# Nanobody substitutions against the Malacoplasma iowae protease Prp

The target, ribosomal processing cysteine protease Prp: MINIDFYKDGFQVRNHSNYDVHNRDIVCAGVSAVVLGSINWFQEKDILDIVVDNTIPIVKLKIKLNPKTIAGLGLIKNQLQEISRSYADYVSLIEHNENI

The starting nanobody (VHH): EVQLQASGGGLVQAGGSLRLSCAASGRTNSTSPMAWFRQAPGKEREFVTAINGFNGRTSYTDSVKGRFTISRDNAKNTVYLEMNSLKPEDTAVYYCATAKRGRLTGLEDEGLYDYWGQGTQVTVSS

The predicted pose of the binder on its target:
């Protein structure tokens, strides 16, 4: 089960790295593409923190808020929500009305 | 700006073992891959192994599979290459490398890597 916690200024994703060595399924590929693409899209000056710990496993991204990054986070949230809705047995997304 | 310091090379008999270290200083994001490449005299530099910073997966060139192991110590910002059952054909200068950006695949491509260490010599005698 991939667990996504989406905040006003970023997100955390658990179980992304151990999930799919054996399955190679479309769900893990989709979540990975959105998450890594998100990290690569934000400018370095707007990235406040990135944590990747593959022993838990977890990926955490914290972003400085401005009009551009707020729009980007909104798009990222919509993409992850669609994956979660389509694959509810495999992906959980919880939205928080707070910063990380 | 990232700086890489490779160490641990030396002279070893065939069948022996070595452990290489690559200490990173400066800022990379934690999704960046870490890789080892090697260059034997008169040959092109070739991919040896990499660890993907985003998902932790490792990959190896065929000639070292089962003999070499890459690992990472996040707390020390250091990557290691454990080399066992060494053969004379493993003789080369070993370079560690990293990139500004994470990738999902294709870590064997030399062109992905933005920062390179100075290298450490490994010599395997028969």

The site comprised target helix residues S32, A33, V35, L36, I39, N40 and E44, strand residues I50, V52 and V59, and loop residues H16, S17, Y19 and N54. Numbering is sequential along each chain, with no antibody scheme. Nothing here was measured: both the structures and the binding effects are computational predictions.

## The loops facing the target helix

The first variant was R101→S in the nanobody's CDR3, where arginine rested against target N40. Predicted binding was far worse than that of the starting design. No reliable pose emerged, perhaps because serine lacked arginine's reach and positive charge.

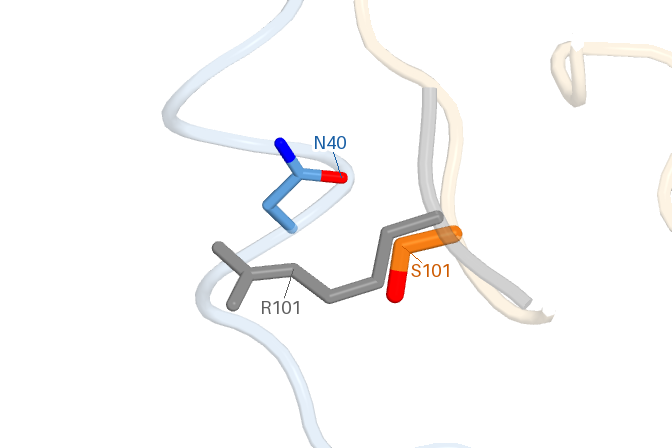
R101→S overlaid on the earlier pose near target N40, with the old side chain gray, the new one orange and target residues blue. The close-ups each come from a single predicted structure, whose polar contacts are dashed; the text goes by what most predictions agree on, which may be fewer bonds.

T31→D changed a CDR1 threonine that lay against target L36 and I39. The variant was predicted to engage the target much less tightly than the starting design. Its placement was uncertain, but aspartate probably suffered from putting a charge against greasy side chains that suited threonine's methyl group.

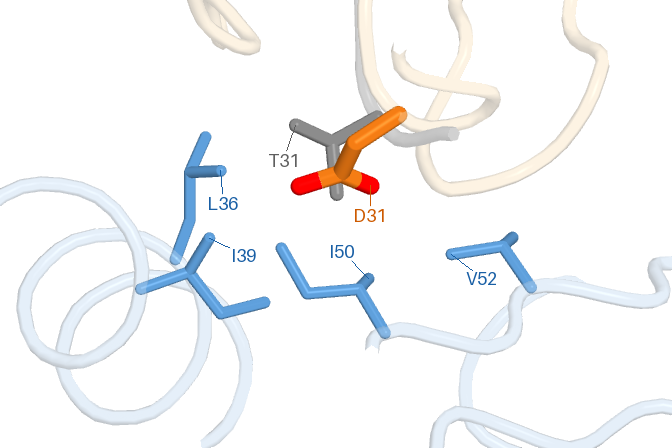
T31→D overlaid on the earlier pose, with target L36, I39, I50 and V52.

R101→T again replaced the arginine beside target N40. According to the model, it likely diminished binding by a wide margin. No dependable pose was found, and threonine may have shared serine's problem of being short and uncharged.

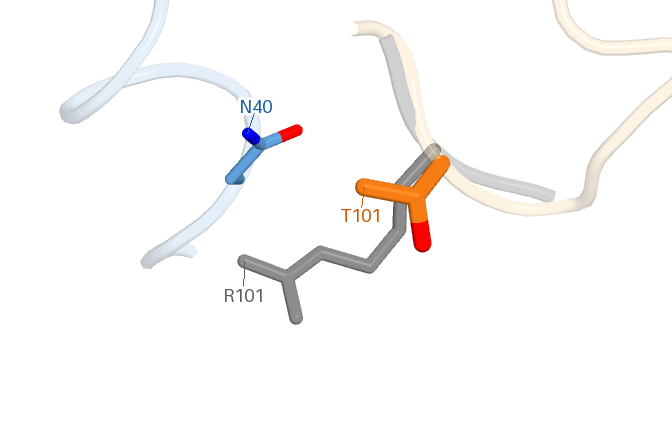
R101→T overlaid on the earlier pose near target N40.

F54→L altered a CDR2 phenylalanine that packed against target H16, S32, V35 and L36 and hydrogen-bonded to H16 through the backbone. In the prediction, it badly underperformed the starting design and could not be placed with confidence. Leucine is also hydrophobic, so the ring's size and flat shape probably mattered.

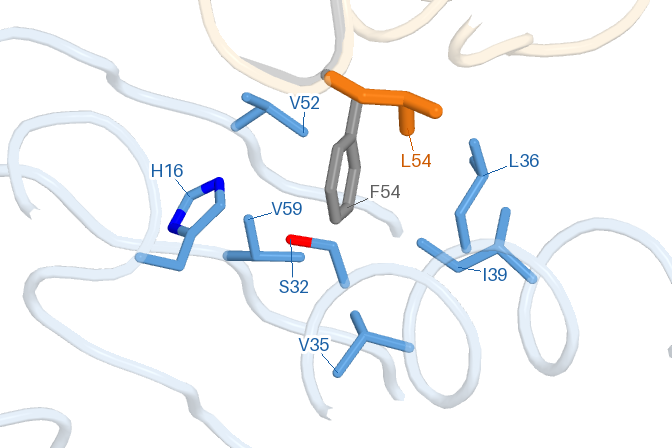
F54→L overlaid on the earlier pose, with target residues including H16, S32, V35 and L36.

L104→E replaced a CDR3 leucine nestled against target A33 and L36. Next to the starting design, this variant was expected to bind far worse. Its pose was unresolved, though a carboxylate would plausibly lose water on that nonpolar surface and gain little in return.

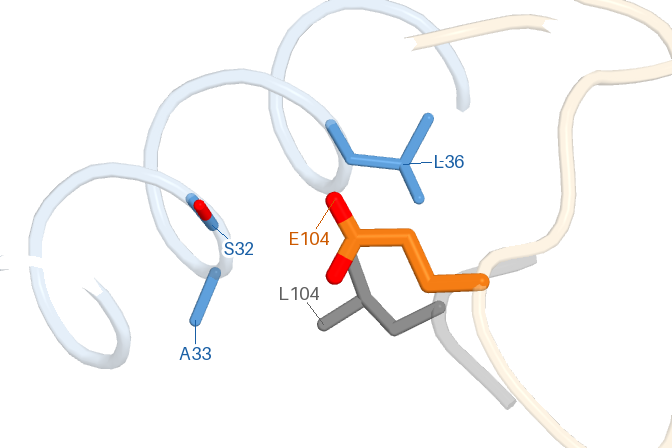
L104→E overlaid on the earlier pose, with target S32, A33 and L36.

R101→N put an amide in place of the arginine touching target N40. Relative to the starting design, it made the nanobody a much poorer predicted binder, with no trustworthy pose. Asparagine can hydrogen-bond, but that apparently did not replace length or charge.

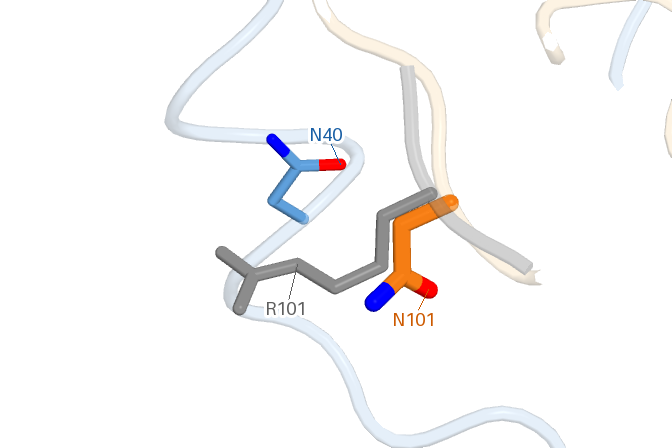
R101→N overlaid on the earlier pose near target N40.

F54→R exchanged the ring lying among target H16, S32, V35 and L36 for a long, charged side chain. Computed binding was far worse than that of the starting design. The model settled on no clear arrangement, and arginine probably matched this largely nonpolar surface poorly in both shape and charge.

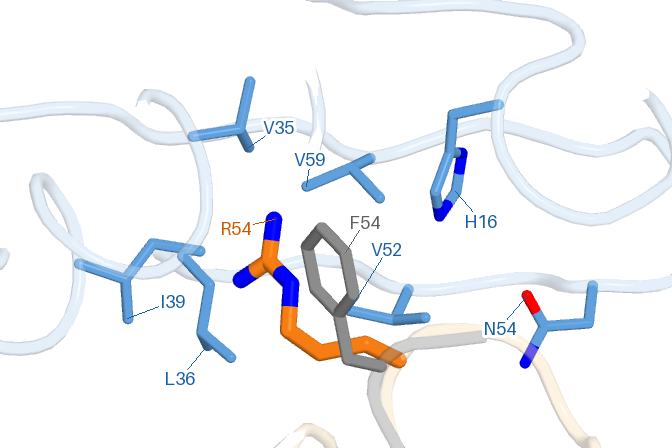
F54→R overlaid on the earlier pose, with target residues including H16, V35, L36 and V59.

G102→W enlarged a CDR3 glycine that made a backbone hydrogen bond with target N40. The variant was modelled as engaging the target far less tightly than the starting design. Its binding mode was uncertain. Glycine lets a loop approach a helix closely, and an indole may have prevented that.

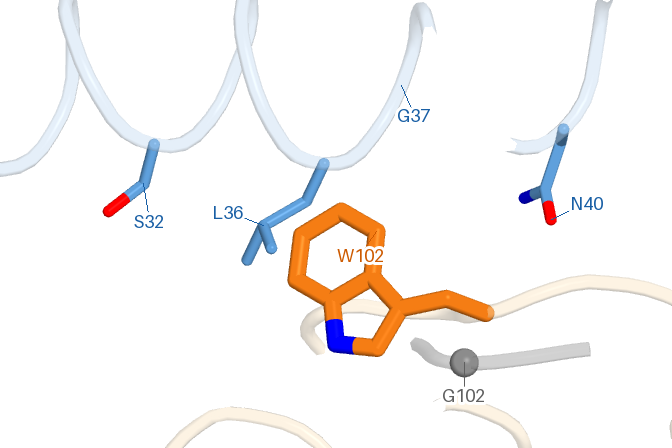
G102→W with target S32, L36, G37 and N40.

## The strand edge and target N54

S30→D changed a CDR1 serine that only grazed target I50 and V52. The model suggested a steep loss of binding and offered no convincing pose. Even a marginal contact may have become costly once it brought a charge up to hydrophobic strand residues.

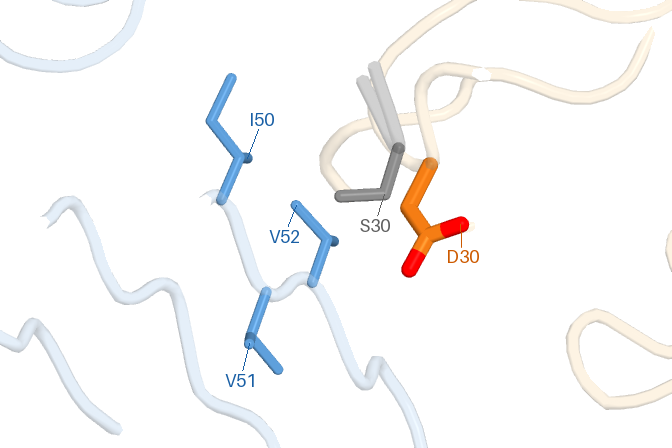
S30→D overlaid on the earlier pose, with target I50, V51 and V52.

G53→Y added a ring to a CDR2 glycine in faint contact with target V52 and N54. This variant greatly underperformed the starting design in the calculation. With no reliable pose the cause was unclear, but tyrosine may have been too large for the gap.

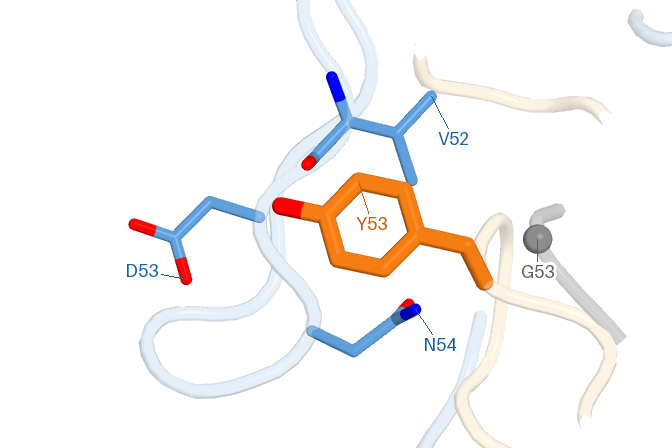
G53→Y overlaid on the earlier pose, with target V52, D53 and N54.

S30→W put a large aromatic where serine had brushed target I50 and V52. Next to the starting design, it was predicted to bind far worse, and its position on the target was left uncertain. Hydrophobic neighbours might seem to invite tryptophan, but there was probably too little room.

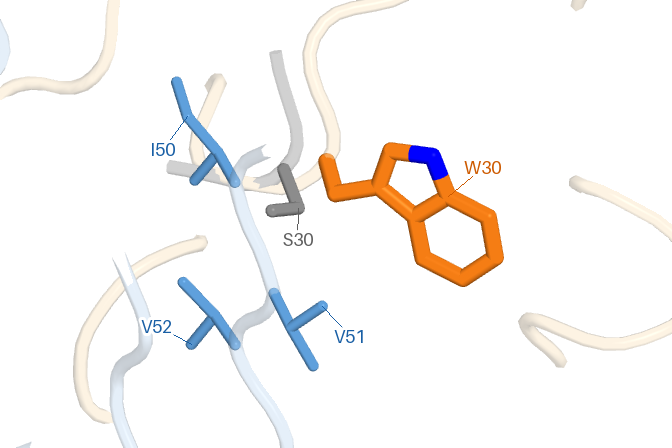
S30→W overlaid on the earlier pose, with target I50, V51 and V52.

## Contacts with the helix and strand

R101→K swapped the arginine against target N40 for lysine. Relative to the starting design, this made the nanobody a better predicted binder, and it became the best design so far. Lysine still packed against N40, so the contacts did not explain the gain. Alongside serine, threonine and asparagine, the result suggested that this position needed a long, positively charged side chain, though charge and length were not tested separately.

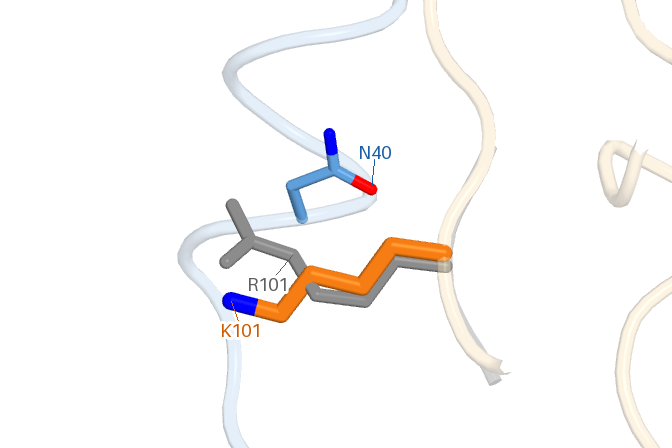
R101→K with target N40.

S30→P, made on the K101 design, replaced the serine skimming target I50 and V52. Predicted binding was better than that of the best design so far, and the substitution was carried forward with K101. Proline packed against I50 and V52, and the nanobody's F54 gained a contact with target V59. A compact, nonpolar ring probably filled the space without aspartate's charge or tryptophan's bulk, and it may also have stiffened CDR1.

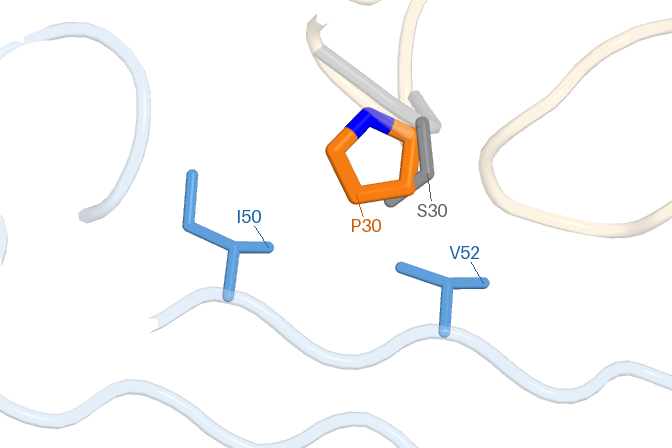
S30→P with target I50 and V52.

L104→Y changed the leucine that by then touched target S32, A33 and L36. The variant was expected to engage the target much less tightly than the best design so far, and no credible pose was obtained. Taken with the glutamate result, this suggested that the helix face suited a moderately sized aliphatic group better than a charge or a larger ring.

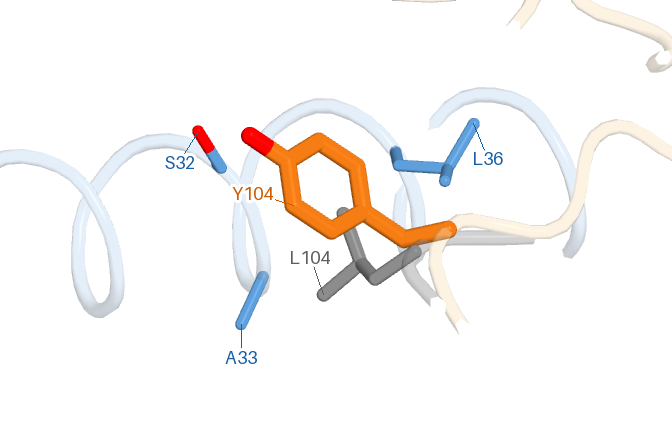
L104→Y overlaid on the earlier pose, with target S32, A33 and L36.

## CDR2 beside target N54

G53→D replaced the glycine that, in the design with P30 and K101, made a backbone hydrogen bond with target N54. From what the model said, it likely diminished binding, and it was not kept. The hydrogen bond survived, so the contacts gave no explanation. The negative charge may have been unwelcome near the target's own D53.

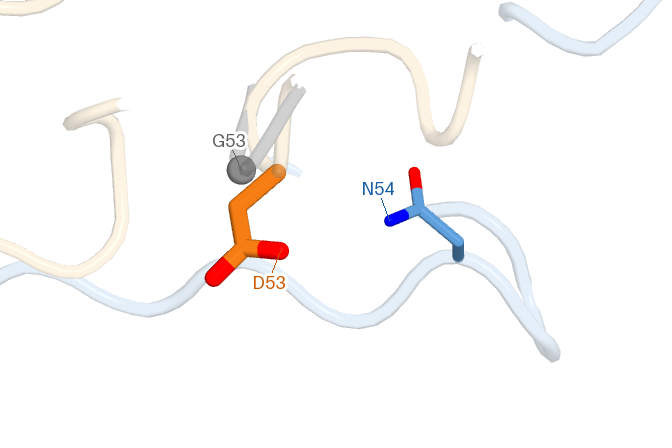
G53→D with target N54.

G53→N put a neutral amide on the same glycine bonded to target N54. In the prediction it performed like the best design so far, so glycine stayed. The backbone hydrogen bond again remained. Asparagine is about the size of aspartate, which pointed to charge as aspartate's problem, while tyrosine's was more likely bulk.

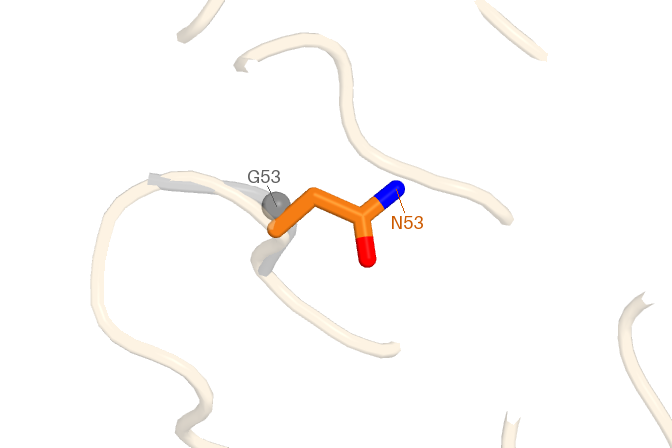
A close-up of G53→N, with no target residue near enough to be drawn.

## The whole interface

The best design overall carried S30→P + R101→K. It was predicted to bind far better than the starting nanobody, with a confidently modelled interface.

Its sequence: EVQLQASGGGLVQAGGSLRLSCAASGRTNPTSPMAWFRQAPGKEREFVTAINGFNGRTSYTDSVKGRFTISRDNAKNTVYLEMNSLKPEDTAVYYCATAKKGRLTGLEDEGLYDYWGQGTQVTVSS

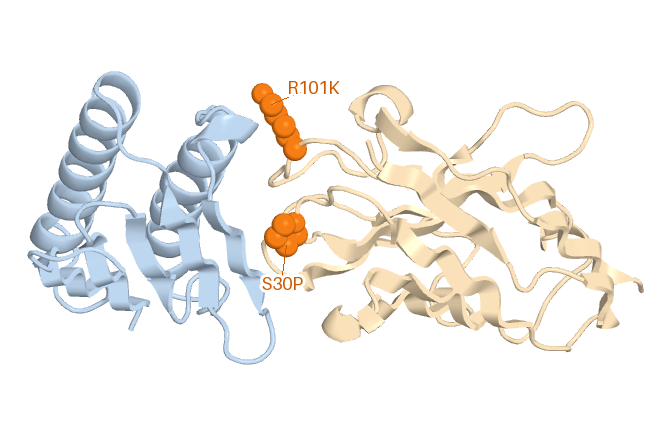
The final complex, with the target pale blue, the nanobody pale orange and the side chains that differ from the start as orange spheres.

The predictions favored close, largely nonpolar packing around target L36. On the nanobody, that meant the aromatic F54 against target H16, S32, V35, L36 and V59, the aliphatic L104 against S32, A33 and L36, and the small, uncharged T31 against L36 and I39. A compact P30 suited target I50 and V52.

At target N40, they favored a long, positive side chain at nanobody position 101, lysine over arginine, followed by G102 with its backbone hydrogen bond. Position 53 accepted glycine or asparagine, keeping a backbone hydrogen bond with target N54. Nanobody R27 formed a salt bridge with target E44 and R57 lay against target Y19, though neither was varied.

The changes to avoid, by these predictions, were acidic residues at nanobody positions 30, 31, 53 and 104, large aromatics at 30, 53, 102 and 104, short neutral side chains at 101, and leucine or arginine in place of F54.